The binder covers a surface formed mainly by strands near the N-terminus of the target, a VCBS repeat-containing protein from Jejuia pallidilutea. All structures and binding outcomes described here are computed, not measured.

Target sequence: MPITVFINEKGKKLVNKTHEVFNEPLLGLWTKIASGDFDNDGDIDFIVGNFGQNSQIKASKAEPISLIYADFDNNGSIDPILTQYIDGVPYPFASKDEMTNQIFSLRKKFTNYETYSEAKLEDIFDSEELKRAKKLEANTLQSYYLENKSGKLVPSPLPLEAQFAPIECIVVDDFNSDNNLDIILAGNQSSIRIRIGVIDANYGQLFLGDGKGYFQYVNQKNVA

Starting binder, a 63-residue minibinder: MSFKEDGNVIIIFYPDPEDPDYARLFIASTDGEPPVEVRFSIENFEEELKEFFSDDEDFEVED

Computed backbone of the complex, before any changes:
């Protein structure tokens, strides 16, 4: 899903300017946004939260993460399915137990873990089901600082410590009284918990801004 | 709602995980107003977006 930018022109219309604001499409599983003047240049910049990266989940332009939506079991509810590429072939991320708990009809199709572990997306859902499904792609799972630079939004990844969990809460303030904006990041995976499990991410992570658009993680074990 | 009529806005939207017929939107502005989170019907998305930003029936959304 792209970050979308509209310009409110004189209170008469909203005009989609996304392609003029971003040099390249930034496609993520975005979860939160915050604003502030993080580089003290007088323009408002942004922090955007994403799904996050772990050791087994990657997204790239060539092999994107995909989120597929349909009512796969015809129960009137939309079933979101997270997929990833392994060697050019798309597979669901969820385990057999997670998938069959979400989509009960699949229990008849997959009676053991070995059969499921070899099943690519096409083995689980037929071509008509996949064609009816809505699809959103992500080429990045990172959270970013978006610098507002002469009418462009220039993305820079947040520090690595911000990237291991989904970001659902962003608090902006000058926490150390140095006149530079800082951020506290916290996460909740509720929107994606069915596919990869739930991590209780009520931790606050403090990142100190240097007033130039760079952030440094503060190890909270040393905050006494 | 007090959004500036000339403000630049960033809108990120995706299906609500608890109700996929709705989109969650994060609306942020370059004019220093606090970001807001709102929830629009996907079926009526353009109409709800127009109503959020203006009471004027002539207000348009150009995608």

Initially, the binder's first strand pairs with the target's backbone at T4 and F6, and its fourth strand at K12, L14 and N16. Its second strand rests on the target's T31, K32, I33 and F46. Every substitution below is made in the binder.

## Positions 37, 58, 61 and 62

The first mutant changes E to S at position 37, D to M at 58, V to N at 61 and E to M at 62. E37 and E62 form salt bridges with the target's K32 and K13, while D58 grazes its K12 and V61 its F6 and L14. Per the model, binding moves downward relative to the start. M58 gains a backbone bond to target L14, but both bridges disappear, as does position 62's pairing with L14 and N16. Disrupted strand pairing may contribute.

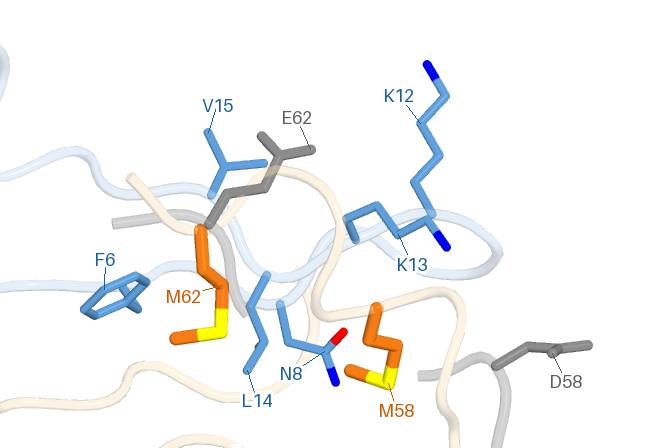
E to M at position 62 and D to M at 58 (old side chains gray, new orange) near target F6 and K12 to V15 (blue). Dashes in these pictures mark polar contacts in a single prediction; the discussion ignores those that don't recur across predictions.

## Positions 37 and 53

E to V at position 37 accompanies F to Y at 53, a helix residue resting on target L14. The pair seems to leave predicted affinity intact. Y53 keeps that contact, while V37 has no steady partner, suggesting that the bridge to target K32 is dispensable.

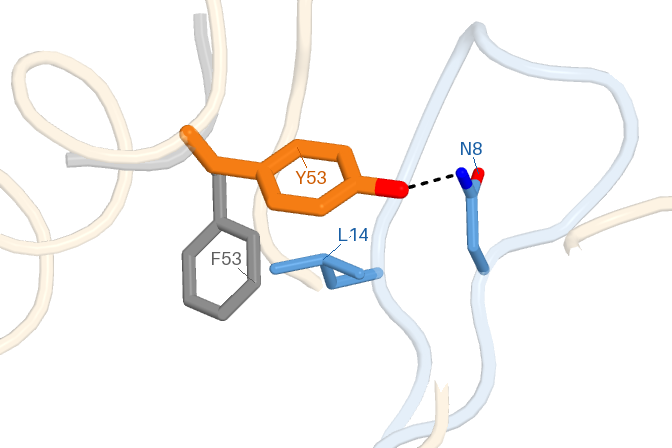
F to Y at position 53, with target N8 and L14.

## Positions 29, 53, 56 and 61

This mutant changes S to N at position 29, F to M at 53, D to L at 56 and V to R at 61. S29 brushes target I44 and F46, D56 bridges to target K12, and F53 and V61 border target L14. The predicted effect is detrimental. No reliable pose emerges, so contacts cannot identify the cause.

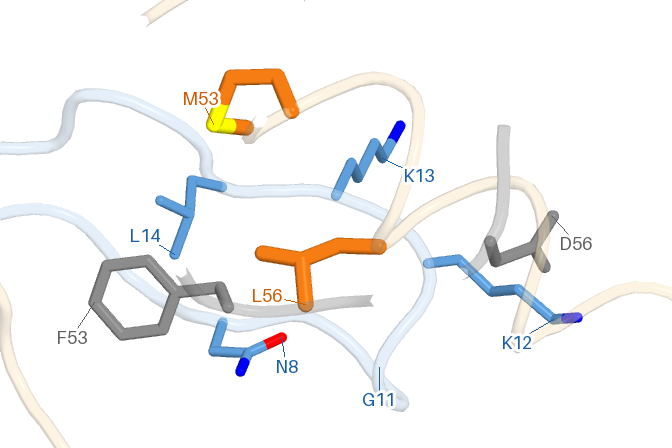
F to M at position 53 and D to L at 56, overlaid on the earlier pose near target K12, K13 and L14.

## Position 4

K to G at position 4 alters a loop residue whose backbone hydrogen-bonds to target N8. Modelled binding moves neither up nor down. That bond and two neighbouring ones to the same residue vanish, so this loop's attachment appears to matter little here.

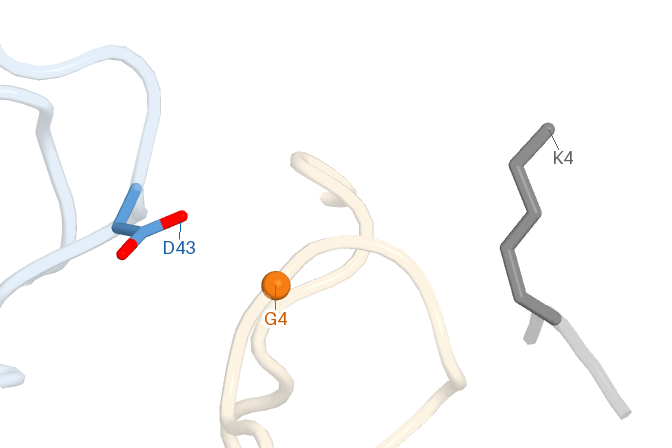
K to G at position 4 near target D43, with the old binder overlaid on the new pose.

## Positions 29 and 61

S to V at position 29 and V to Y at 61 replace residues that only skim the target, at I44 and F46 and at F6 and L14 respectively. They seem to diminish predicted affinity. The complex cannot be modelled confidently; either larger side chain might crowd the interface or disturb the fold.

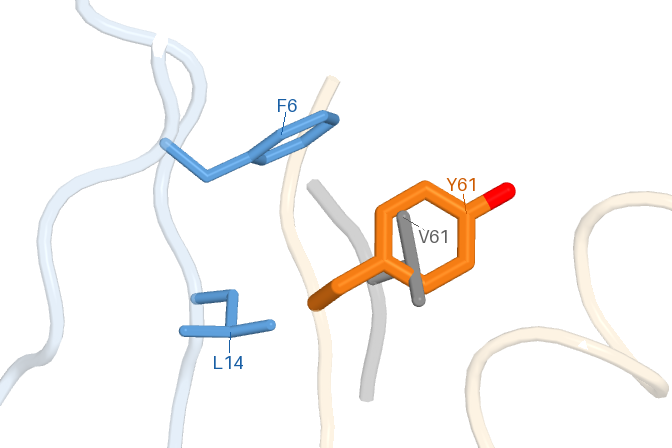
V to Y at position 61, with target F6 and L14.

## Position 60

E to H at position 60 changes a residue whose backbone pairs with target K12 and L14. The computed effect is neutral. H60 retains the L14 bond and leans on target K13, perhaps offsetting the lost pairing with K12.

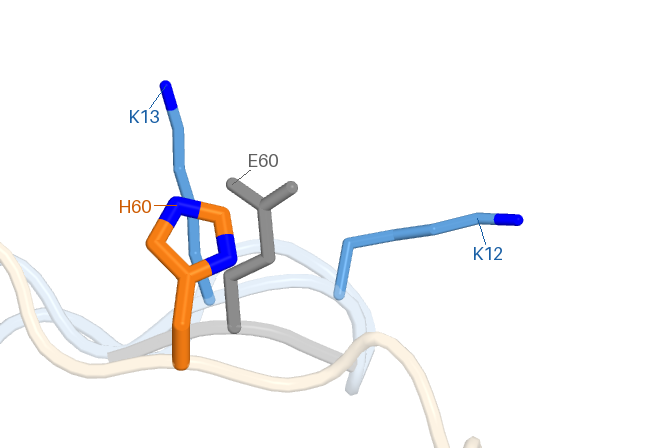
E to H at position 60, with target K12 and K13.

## Position 62

E to V at position 62 replaces a residue that bridges to target K13, touches V15 and pairs with L14 and N16. Predicted binding moves upward, making this the best design so far. V62 gives up the bridge but keeps the backbone bonds and the V15 contact. Valine, branched at its β-carbon, favours strand geometry and may steady a pairing that the earlier methionine mutant lost.

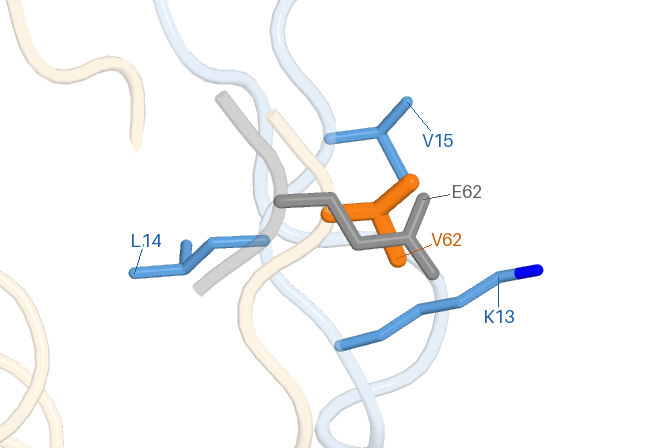
E to V at position 62, with target K13, L14 and V15.

## Position 12

I to L at position 12 alters a side chain lying against target I3, I33 and F46. Modelled affinity seems unchanged, and isoleucine stays. L12 instead touches and pairs with target T4, suggesting that the first strand can settle in another alignment.

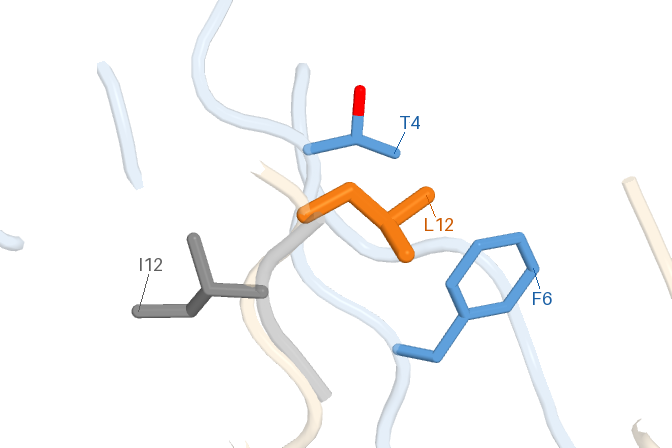
I to L at position 12 near target T4 and F6, with the old binder overlaid on the new pose.

## Positions 3 and 61

F to T at position 3 is combined with V to A at 61. F3 has no steady contact, and V61 lightly touches target F6 and L14. The predicted effect is strongly detrimental. No dependable pose remains; losing hydrophobic bulk may undermine the binder's own fold.

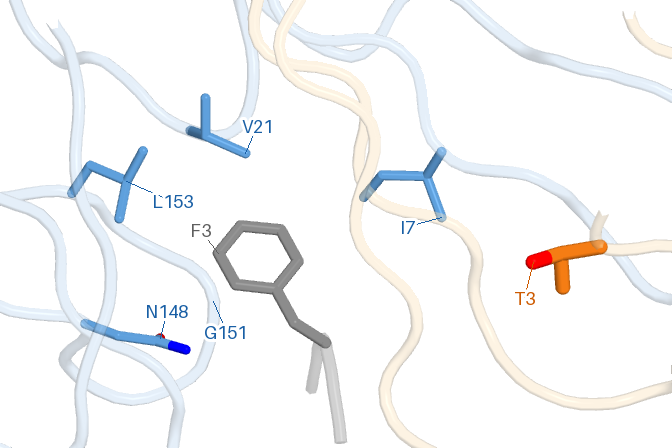
F to T at position 3, overlaid on the earlier pose near target I7, V21 and N148.

## Positions 9 and 49

V to A at position 9 and L to T at 49 shrink residues that, respectively, pair with target N8 and rest on target L14. Per the model, binding holds level. A9 keeps the backbone bond, which needs no particular side chain, while T49 only just reaches L14.

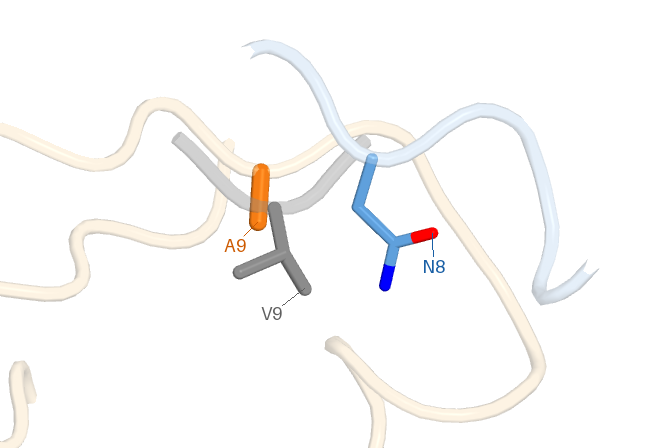
V to A at position 9, with target N8.

## Positions 11, 13, 15 and 26

This mutant changes I to V at position 11, F to V at 13, P to Q at 15 and F to Y at 26. On the target, I11 touches F6 and L14, F13 touches T4, P15 touches M1 and L136, and F26 covers I33 to S35 and F46. The set seems to enhance predicted affinity greatly, and all four are carried forward.

V11 and V13 preserve the strand pairing, with V13 now touching target M1, T4 and F6. Q15 hydrogen-bonds to the target's M1 backbone. Y26 keeps the ring's packing and adds hydrogen bonds to target S35. A closer strand fit and new polar bonds plausibly help, though no substitution can be credited alone.

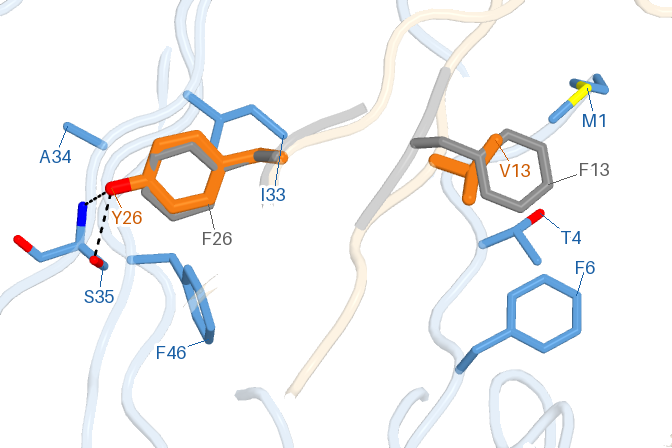
F to Y at position 26 and F to V at 13, with target M1, T4, F6, I33 to S35 and F46.

## Positions 13 and 16

V to F at position 13 alters the residue paired with target T4, and D to F at 16 one that grazes target Y69. The computed effect is sharply detrimental. F13 merely brushes target P2, F16 finds no steady partner, and the following loop loses contacts with target Y69 and K134. The added bulk may displace this end of the strand.

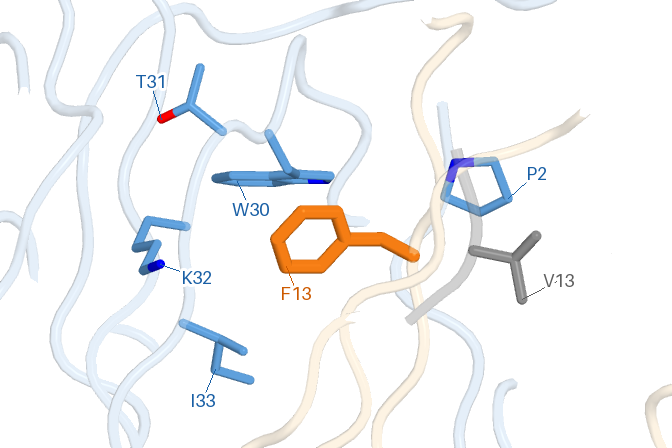
V to F at position 13 near target P2 and W30 to I33, with the old binder overlaid on the new pose.

## Positions 9 and 37

V to A at position 9, which pairs with target N8, now accompanies E to R at 37, which bridges to target K32. Modelled binding shifts in neither direction. A9 stays paired, and R37 sits near the like-charged K32 while bonding to the target's I33 backbone. The charge at 37 again appears unimportant.

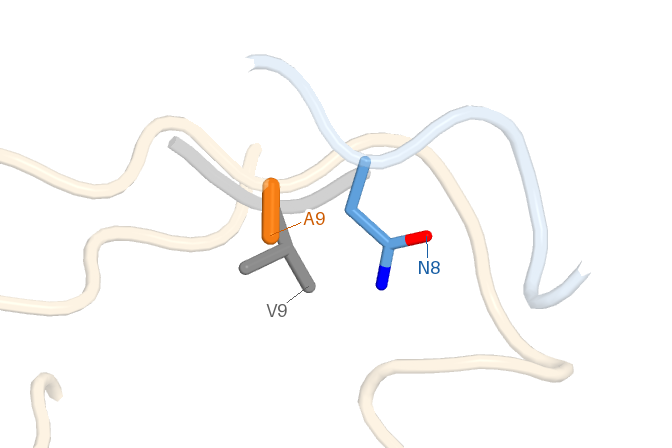
V to A at position 9, beside target N8.

## Positions 11 and 20

V to D at position 11 comes with P to V at 20. V11 pairs with target F6 and touches L14; P20 rests on target Y69 and K134. Predicted affinity seems greatly diminished. V20 retains its contacts, while D11 stays paired but packs against F6 rather than L14. A charge in this hydrophobic setting is the likelier cause, though it is not tested alone.

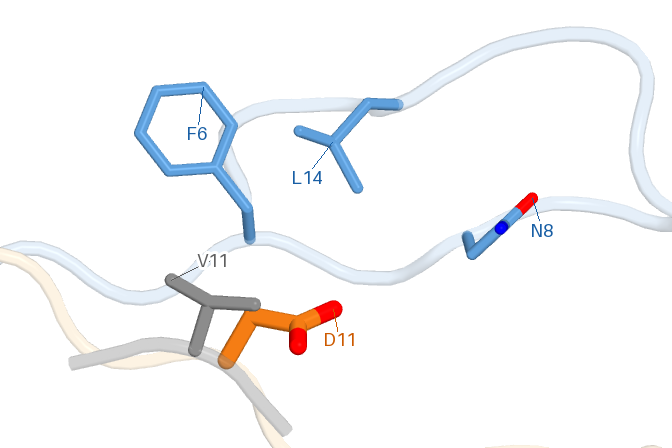
V to D at position 11, with target F6, N8 and L14.

## Positions 42 and 63

I to L at position 42 alters a residue with no steady contact, and D to N at 63 one hydrogen-bonded to target N16. The predicted effect is favourable, and both join the best design so far. L42 grazes target M1, N63 keeps its bond and adds contact with target F6, and the binder's first loop regains bonds to target N8 and K10. An uncharged amide may suit the aromatic neighbour better, but either substitution could be responsible.

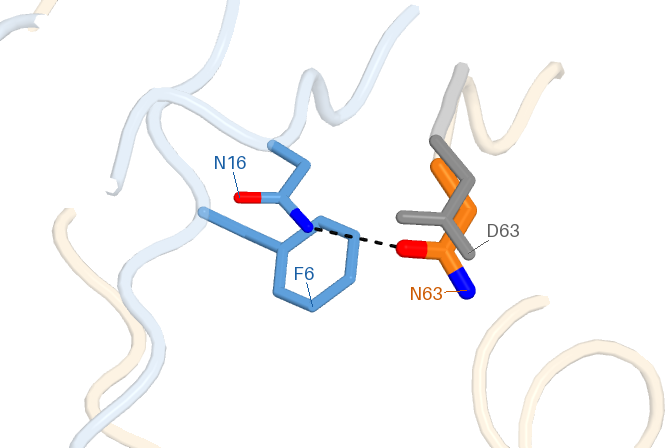
D to N at position 63, with target F6 and N16.

## Positions 10, 15, 26 and 62

This mutant changes I to L at position 10, Q to P at 15, Y to I at 26 and V to E at 62. The old residues contact target F46, M1, S35 and V15 respectively, among others. Per the model, binding falls steeply. The pose shifts: L10 still touches target F46, but P15 loses the bond to M1 and I26 reaches only I33. The restored bridge from E62 to target K13 apparently cannot compensate.

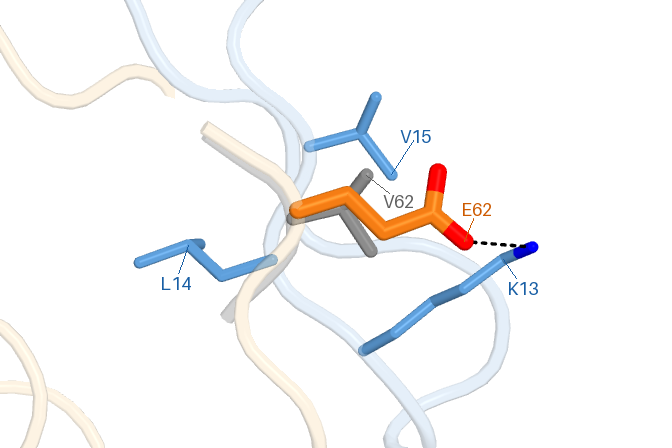
V to E at position 62, with target K13, L14 and V15.

## Positions 8, 49, 53 and 61

Here the substitutions are N to V at position 8, L to P at 49, F to I at 53 and V to I at 61. The binder's N8 hydrogen-bonds to the target's N8, and the other three border target L14. Computed affinity seems to drop severely. No credible pose is found; proline may break the helix, although position 61 also changes.

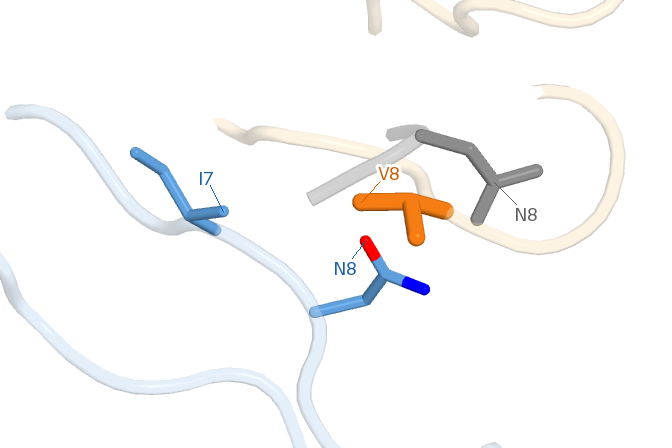
N to V at position 8, overlaid on the earlier pose near target I7 and N8.

## Position 18

E to Q at position 18 neutralises a residue that hydrogen-bonds to target S191 but lies near the like-charged E168. The predicted effect is neutral, and glutamate stays. Q18 has no steady contact, so relieved repulsion may cancel the lost bond.

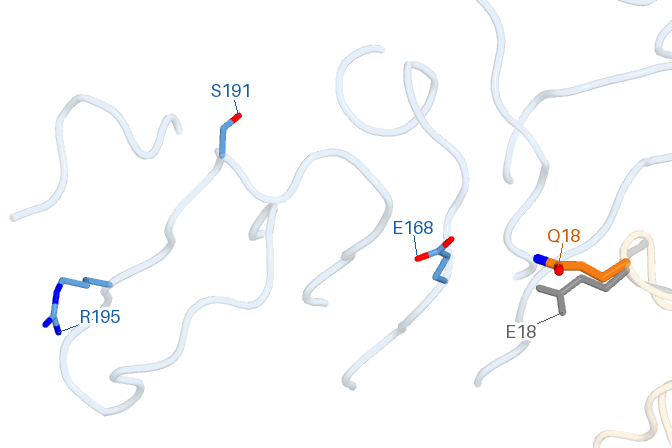
E to Q at position 18, with target E168, S191 and R195.

## What the predictions favour

The best design overall carries V11, V13, Q15, Y26, L42, V62 and N63. It is predicted to bind far better than the start, with a confidently modelled interface.

Final binder: MSFKEDGNVIVIVYQDPEDPDYARLYIASTDGEPPVEVRFSLENFEEELKEFFSDDEDFEVVN

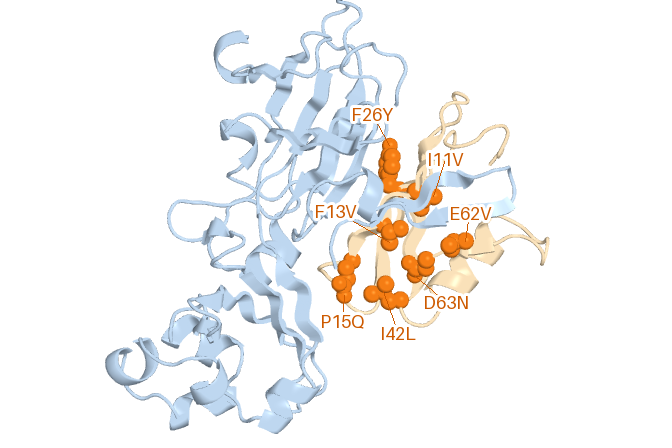
The final complex, with the target pale blue, the binder pale orange and side chains differing from the start as orange spheres.

The predictions favour two binder strands paired with the target's backbone, one at T4, F6 and N8 and the other at K12, L14 and N16. Compact, β-branched hydrophobic residues suit binder positions 11, 13 and 62, although only the gain at 62 is isolated. The favoured design also has glutamine at 15 bonding to target M1, tyrosine at 26 covering target I33 and F46 while bonding to S35, and asparagine at 63 beside target F6 and N16. Salt bridges to target K13 and K32 appear dispensable.

Judging from combined substitutions, it seems best to avoid charge at position 11, bulky rings at 13 and 16, and proline in the helix. V61 is worth keeping despite its slight contact, since every mutant replacing it is predicted to bind worse, albeit always alongside other changes.